Shaping a Minibinder for a DUF3291 Protein

The surface our binder covers belongs to a DUF3291 domain-containing protein from Actinomadura. It offers an exposed strand edge, a neighbouring helical patch with nonpolar side chains and charged flanks, and a stretch near the end of the chain. Every structure and outcome here is a computed prediction, plausible but untested by experiment.

Target sequence: MRIWRTHWTRGPVAAEGTVLVSVTDFTGRARDFPAIYKAGMDLRRAWPDMEGAVGLWLWASPGRRRTGSVSVWRGEADLLRFVGWKPHVAIMRRFRDRGTLVSHTWETDDFAPPTTWARAEELLTGTRRPPLTATSGGRSG

Starting binder, 63 residues: DFEEGLKYYFSKDPSLLEELEKHDVKVVYASKDFIVVRFKDGTSYTLYSPKDLKRFVDELAAQ

Here is the predicted structure of the unmutated complex.
Amino acid sequence: MRIWRTHWTRGPVAAEGTVLVSVTDFTGRARDFPAIYKAGMDLRRAWPDMEGAVGLWLWASPGRRRTGSVSVWRGEADLLRFVGWKPHVAIMRRFRDRGTLVSHTWETDDFAPPTTWARAEELLTGTRRPPLTATSGGRSG
Amino acid sequence: DFEEGLKYYFSKDPSLLEELEKHDVKVVYASKDFIVVRFKDGTSYTLYSPKDLKRFVDELAAQ
Repeated sequence: MRIWRTHWTRGPVAAEGTVLVSVTDFTGRARDFPAIYKAGMDLRRAWPDMEGAVGLWLWASPGRRRTGSVSVWRGEADLLRFVGWKPHVAIMRRFRDRGTLVSHTWETDDFAPPTTWARAEELLTGTRRPPLTATSGGRSG
Repeated sequence: DFEEGLKYYFSKDPSLLEELEKHDVKVVYASKDFIVVRFKDGTSYTLYSPKDLKRFVDELAAQ
């Protein structure tokens, strides 16, 4: 899978001690892809003032109709504040029936952008599958 | 409002929460707009209605 990634966008908080990494992975329709990616870029403009944010990348794999973020937070409360932040909720509503959103989180006390990205990329390209879509009627190999 | 979100998804069918707990799945965010559930390994799903949650829980229980 080929993944395109932005440069690291700094938030207002330096990494100190344990931080939380969040990887989001949205699979959508080809016709929605430009709008979804633009919505992510618009949210990224707020990152210099995003409370509790250490930074983020945006990523896209257009051939797989997948896009999302890798964001790093001082703590889980900061991530959840962003999740409930009205501009983010508005984007979630806009695309609610247009695809599937899966996320991955982990904590680290040894944050560095290159190693964080490498682990995120392994999760995005790995063979590990969520159990949700194992319906008998919906899948072929 | 997390408590109101929890009522929105679970008050009519509390067994859904019991099934999530049985599988070590936590509710980490809930509102009328969506609910986020997280597995022990850190994988999370976003679900947009009680109907979607019911389907998710039924699939989980069938595994």

At the start, the binder's third strand lies along the target's strand edge, with G42, S44 and T46 forming backbone hydrogen bonds to target T105, S103 and L101. Binder Y29, F34 and Y48 cover the helical patch around target V83, V89 and M92. Salt bridges join binder D33 to target R93 and binder R38 to target E76, while binder F56 and E59 rest against target L132. Each round modifies the running best, and only an improvement is carried forward.

1. Binder Y45, on the third strand, leans against target V102. Can you tell me whether Y45P improves the predicted affinity? Result: No, it holds about steady, and tyrosine stays. Proline only grazes target L101 and V102. The backbone bond from binder G42 to target T105 disappears, while binder S44 gains one to target S103. Proline usually disrupts strands, so a local rearrangement may be compensating.

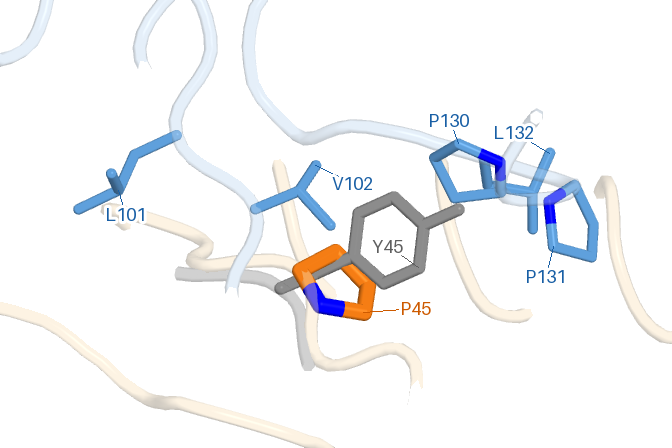
Y45P beside target L101, V102 and P131, with the old side chain in gray, the new one in orange and target residues in blue. Here and below, any dashes link polar atoms that lie close in one sampled model; the discussion ignores those that don't recur across predictions.

2. Binder R38, on the second strand, forms a salt bridge with target E76. Would you classify R38N as affinity-enhancing, affinity-reducing or neutral? Result: Strongly affinity-reducing in the prediction, so arginine stays. Asparagine hardly reaches E76. Short and uncharged, it probably cannot replace the attraction that anchors this side of the interface.

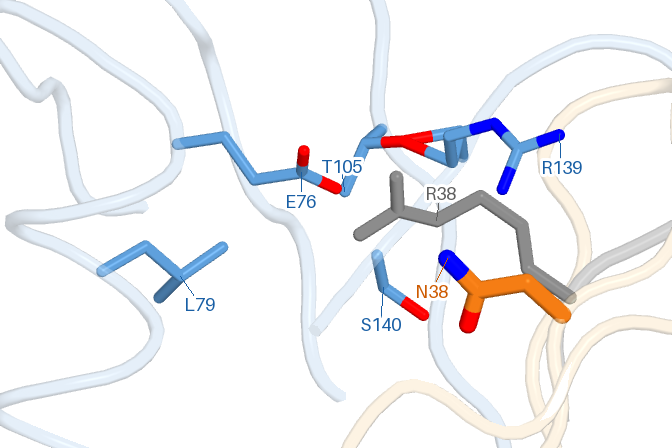
R38N with target E76, L79 and T105.

3. Binder S44 pairs its backbone with target S103 and also nestles against that residue. If we swap in S44T, does the binder hold on any differently? Result: Yes, its modelled hold is far weaker, and we keep serine. The backbone pairing survives, but the close fit against S103 goes, as does binder Y45's contact with target V102. Binder V28 now meets target L80, and binder T43 bonds to target R128. Threonine normally suits strands, but here its extra methyl group may crowd the interface.

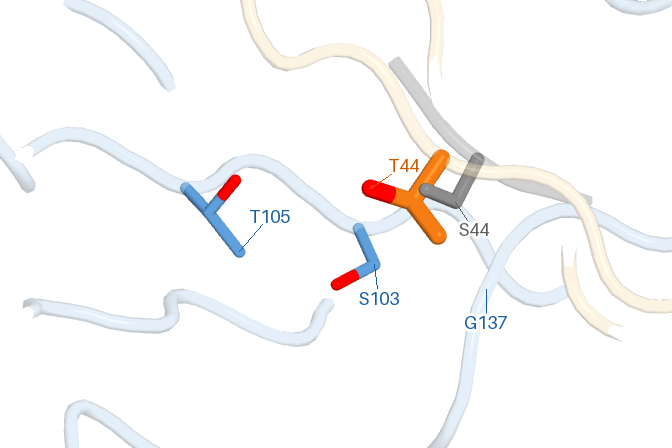
S44T with target S103, T105 and G137.

4. Binder F39, on the second strand, has no lasting contact with the target. With F39Q, does the binder become less sticky? Result: No, it is predicted to be about equally sticky, and F39 remains. Glutamine hydrogen-bonds to target R129, and binder T43 settles against target H104. A new polar contact may bring little when water could satisfy the same groups.

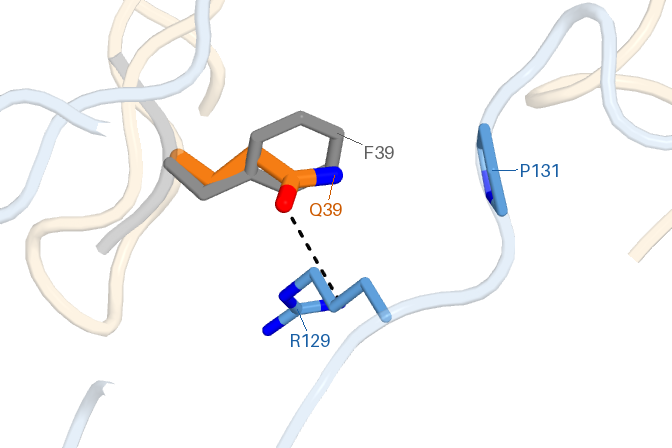
F39Q with target R129 and P131.

5. Binder G42, on the third strand, pairs its backbone with target T105. How is binding affected by G42H? Result: Positively, in the prediction, and this becomes the running best. Histidine preserves the pairing and adds a hydrogen bond to T105. Its polar side chain plausibly helps secure this end of the paired strands.

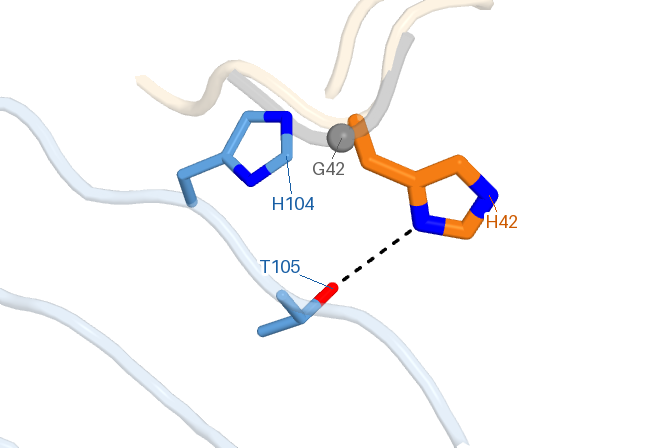
G42H with target H104 and T105.

6. Binder E59, on the third helix, lies against target L132. Does E59N leave binding better or worse than the running best? Result: Neither; computed binding looks about equal, so glutamate stays. Asparagine meets target T135 instead, while binder Y45 loses target P131 and binder L60 loses target L132. Contacts with this stretch of the target seem to be traded cheaply.

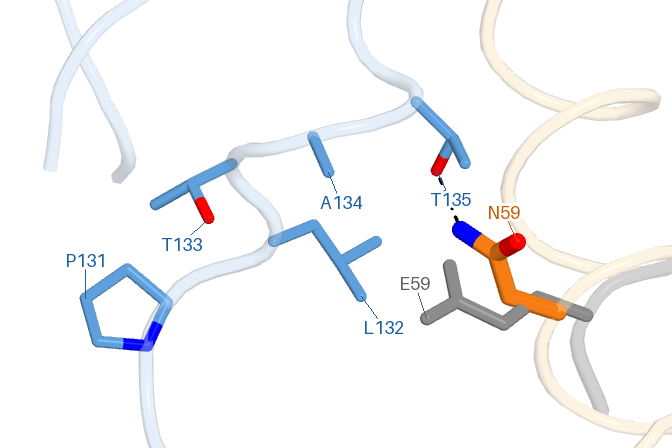
E59N with target P131, L132 and T135.

7. Binder Y48, in the loop after the third strand, rests on target M92 and R96. Would you say Y48W improves affinity? Result: Yes, predicted affinity improves, and W48 joins H42 in the running best. Tryptophan keeps both partners, reaches target D97 and hydrogen-bonds to the backbone of target G99. The backbones of binder W48 and D33 also bond to target R96. The larger ring probably covers this site more fully while still offering a hydrogen-bond donor.

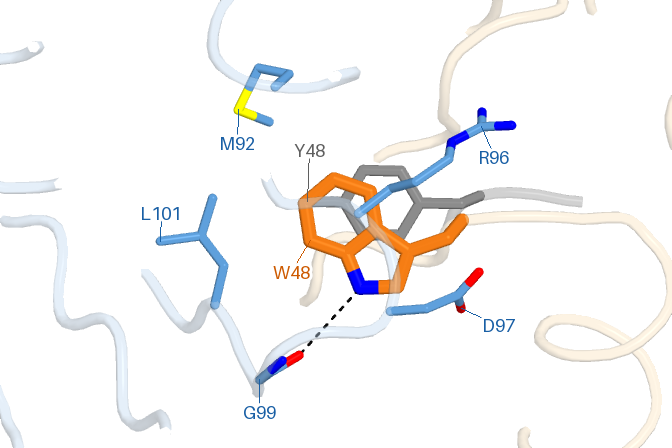
Y48W with target M92, R96, D97 and G99.

8. Binder Y29, on the first strand, covers target V83 and G84. Is Y29F affinity-enhancing, affinity-reducing or neutral? Result: Neutral, as modelled, and the running best is unchanged. Phenylalanine covers the same residues, although binder D33 loses its backbone bond to target R96. The tyrosine hydroxyl appears dispensable on this nonpolar spot.

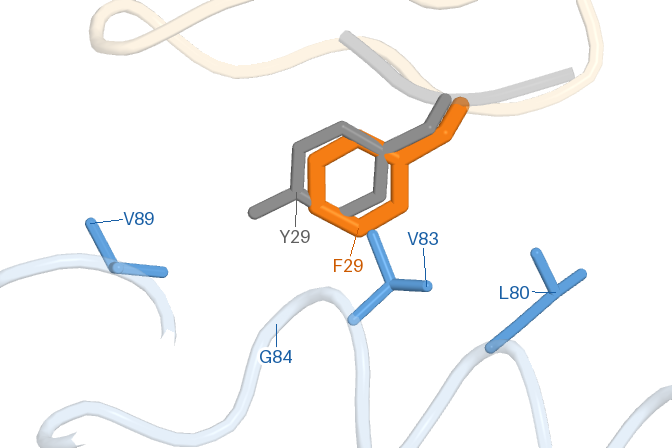
Y29F with target L80, V83 and G84.

9. Binder L47, on the third strand, makes no consistent target contact. Does L47F change how the binder holds on? Result: Not really; the predicted hold is as before, and the substitution is set aside. Phenylalanine finds no steady partner either. Next door, binder W48 exchanges its bond to the backbone of target G99 for one to that of M92 and leaves target D97, while binder D33 loses its bond to target R96. The rearrangement apparently costs little.

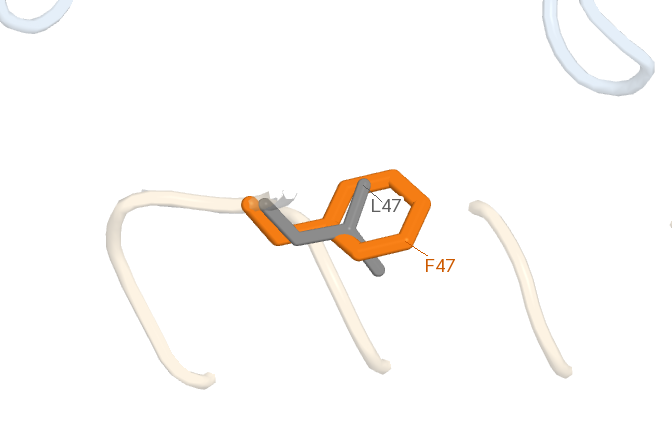
L47F, with no target residue near enough to be drawn.

10. Binder F56, on the third helix, touches target L132. Does F56M make the binder less sticky? Result: No, it is expected to be about as sticky, and phenylalanine stays. Methionine keeps no regular contact with the target, which suggests that the ring's contact with L132 contributes little.

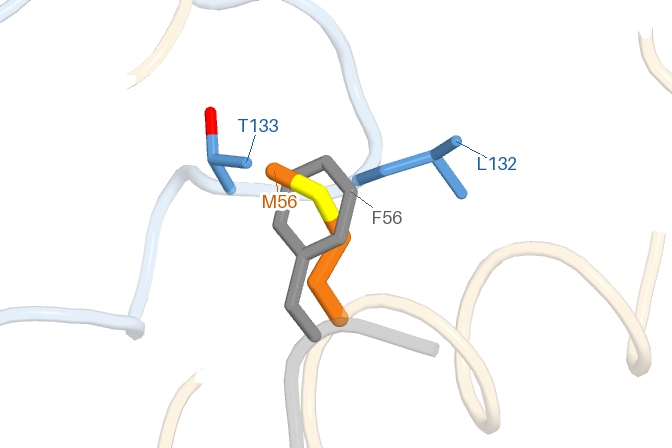
F56M with target L132 and T133.

11. In the running best, binder E59 hydrogen-bonds to the backbone of target T133. How does the charge reversal E59R affect binding? Result: Hardly at all in the prediction, so E59 remains. Arginine just brushes target L132 and T135, and binder W48 loses its contacts with target D97 and G99. A negative charge seems unnecessary here.

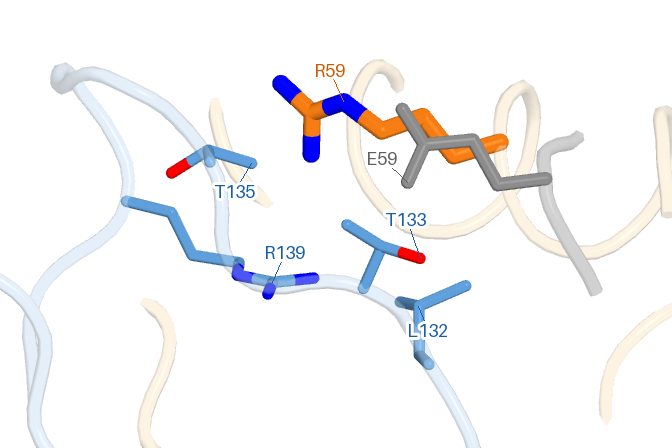
E59R with target L132, T133 and T135.

12. Binder K32, in the loop between the first two strands, only skims target R96. Is binding better or worse with K32R? Result: Neither; modelled binding is about equal, and lysine stays. Arginine likewise skims R96, and binder W48 slips away from target D97. Exchanging one long positive side chain for another probably matters little at the interface's fringe.

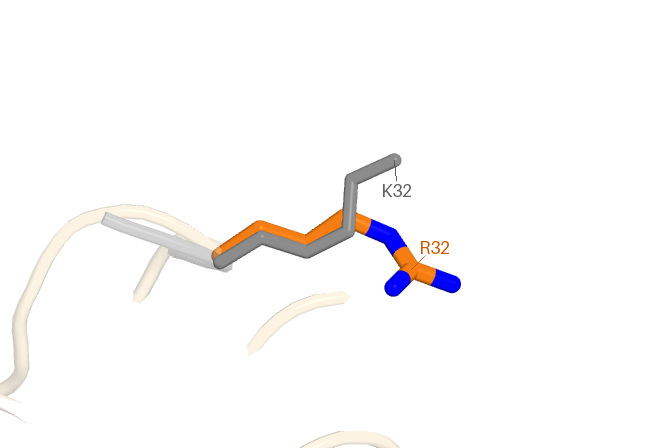
K32R, with no target residue within drawing distance.

13. Binder Y29 covers target V83 and G84, H42 bonds to target T105, S44 pairs with target S103, and L47 has no stable partner. Can you tell me whether Y29F + H42G + S44G + L47F improves affinity? Result: Yes, predicted affinity improves, and all four substitutions enter the running best. F29 keeps its patch, both glycines maintain the strand pairing, and F47 reaches target T133. Binder R38 now lies against target T105 and hydrogen-bonds to it, and binder F39 meets target R129. Binder W48 gives up target D97 and G99, and binder D33 its bond to target R96. Removing the side chains at 42 and 44 may make room for R38 to approach. Y29F and L47F were each neutral alone, but we cannot credit any single substitution for this gain.

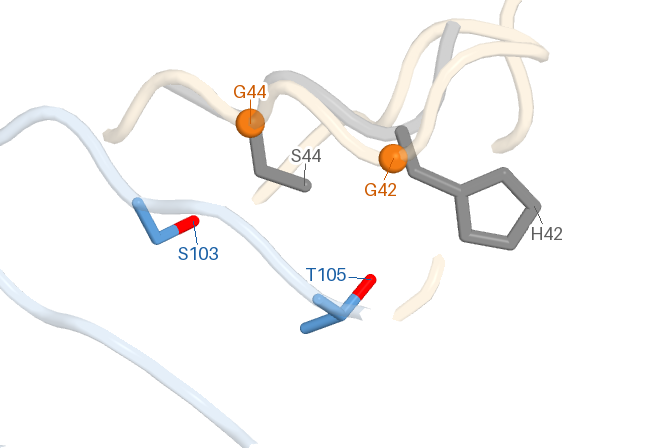
H42G + S44G with target S103 and T105.

14. Binder K32 skims target R96, F34 sits among target V83, V89 and M92, F47 touches target T133, and E59 meets target L132 and G138. How would you classify the effect of K32R + F34Y + F47N + E59D on affinity? Result: Affinity-reducing, as computed, and none is kept. Y34 hydrogen-bonds to target H88 and the backbone of V83 but loses V89. R32 and N47 have no steady partners, D59 scarcely reaches L132, and binder W48 loses its bond to the backbone of target M92. A hydroxyl in the nonpolar patch could be responsible, as could losing the ring at 47; this round cannot separate them.

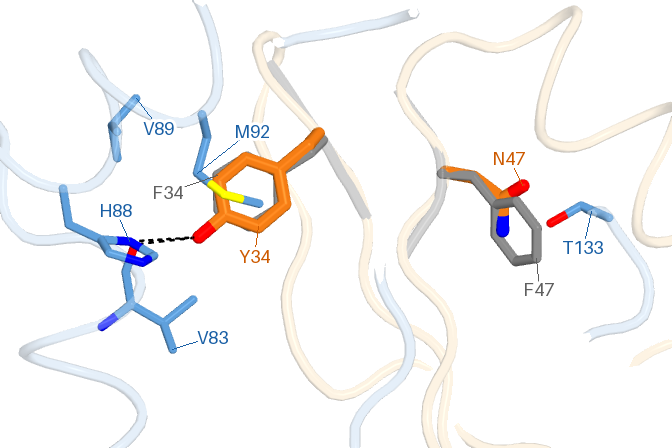
F34Y + F47N with target V83, H88, V89, M92 and T133.

15. Binder F39 now lies against target R129. Does the binder become less sticky with F39I? Result: Yes, it is predicted to be less sticky, so phenylalanine stays. Isoleucine makes no lasting target contact, and target T105 loses both its contacts with binder R38 and its backbone pairing with binder G42. Glutamine was tolerated in round 4, before F39 engaged R129, so the ring may matter only in this newer setting, or isoleucine's branched shape may disturb its neighbours.

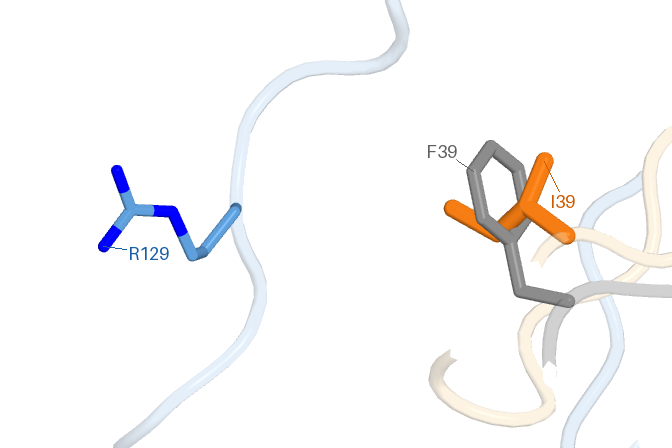
F39I with target R129.

16. Binder F29 covers target V83 and G84. If we swap in F29W, does the hold change? Result: Not really; the modelled hold is much the same, and F29 stays. Tryptophan covers the same pair, though binder F34 loses target V89, and binder F39 and Y45 lose contacts with target R129. Each aromatic ring tried here seems to serve, with no reward for extra size.

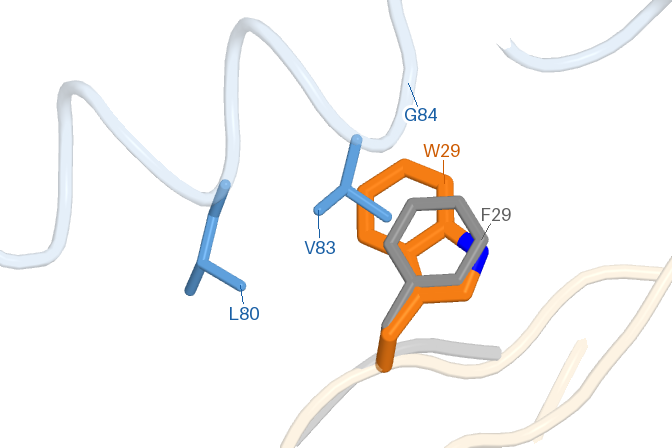
F29W with target L80, V83 and G84.

17. Binder G44 pairs its backbone with target S103. How is binding affected by G44V? Result: Very negatively, in the prediction, and glycine stays. Valine keeps the pairing and presses against S103, but the binder shifts on the target. Binder R38 no longer lies against target T105, binder Y45 loses target V102 and its bond to target R129, and binder V28 meets target L80, as in round 3. Valine and threonine both branch right beside the backbone, and there is probably too little room for that shape.

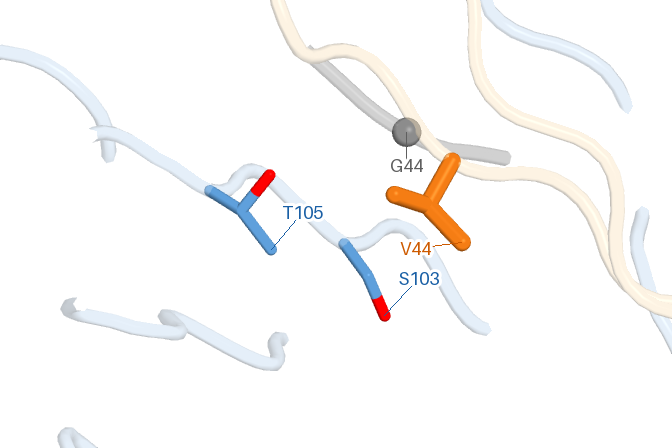
G44V with target S103 and T105.

18. Binder F29 covers target V83 and G84, K32 skims target R96, Y45 engages target V102 and R129, and E59 touches target L132 and G138. Does F29P + K32P + Y45W + E59Q leave binding better or worse than the running best? Result: Worse, as predicted, and the set is dropped. The binder shifts, with P29 moving to target L80 and the backbones of P32 and D33 bonding to target R96. W45 keeps V102 but trades R129 for target H104, and Q59 comes away from the target. Binder F34 loses target V89 and M92. The prolines may unsettle the cover over the helical patch, though no substitution is tested alone.

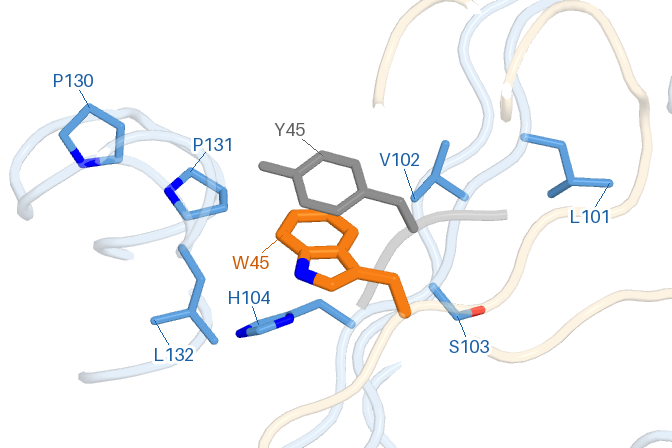
Y45W with target V102, H104 and P131.

19. Binder F29 covers target V83 and G84, F39 leans on target R129, loop residue D41 forms a salt bridge with that same arginine, and E59 touches target L132 and G138. Would you expect F29V + F39W + D41S + E59A to improve affinity? Result: No, predicted affinity drops, and the running best stands. V29 reaches only V83, W39 moves to target P131, and S41 and A59 make only glancing contact. Binder T43 gains target H104, but binder Y45 loses R129 and binder R38 its hydrogen bond to target T105. Dismantling the group around R129 is a plausible cause, although the smaller residue at 29 may share the blame.

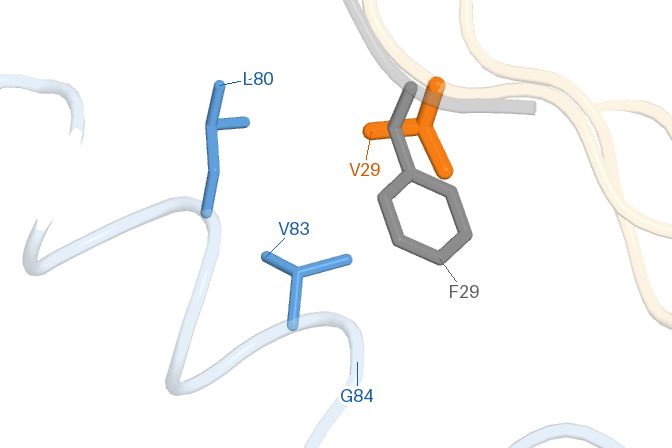
F29V with target L80, V83 and G84.

The best design overall comes from round 13 and is predicted to bind far better than the start. It carries Y29F + S44G + L47F + Y48W, with position 42 back at its original glycine.

Final binder: DFEEGLKYYFSKDPSLLEELEKHDVKVVFASKDFIVVRFKDGTGYTFWSPKDLKRFVDELAAQ

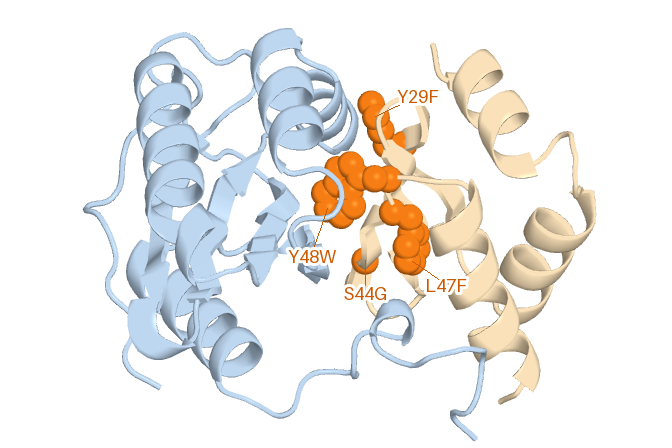
The whole final complex, with the target in pale blue, the binder in pale orange and the side chains that differ from the start as orange spheres.

So what does this target want from a binder? The final interface is modelled with confidence, and the predictions favor a strand whose backbone, at binder positions 42, 44 and 46, pairs with target T105, S103 and L101. Position 44 should be tiny, glycine or serine. Histidine at 42 helps alongside S44, while the best combination has glycine at both. Binder R38 supplies the length and positive charge to reach target E76.

Over the helical patch, the predictions favor aromatic rings on the binder: tryptophan at 48 against target M92 and R96, phenylalanine at 34 among target V83, V89 and M92, and phenylalanine, tyrosine or tryptophan at 29. They also favor keeping binder F39, D41 and Y45 around target R129. The cases for F34 and D41 rest on combined substitutions, and the salt bridge from binder D33 to target R93 persists but is never tested directly. Binder positions 32, 56 and 59 look forgiving.

Above all, the predictions warn against threonine or valine at 44 and a short, neutral residue at 38. They also disfavor isoleucine at 39 and, less certainly, combinations that pull binder F34 off its patch or strip target R129 of its partners.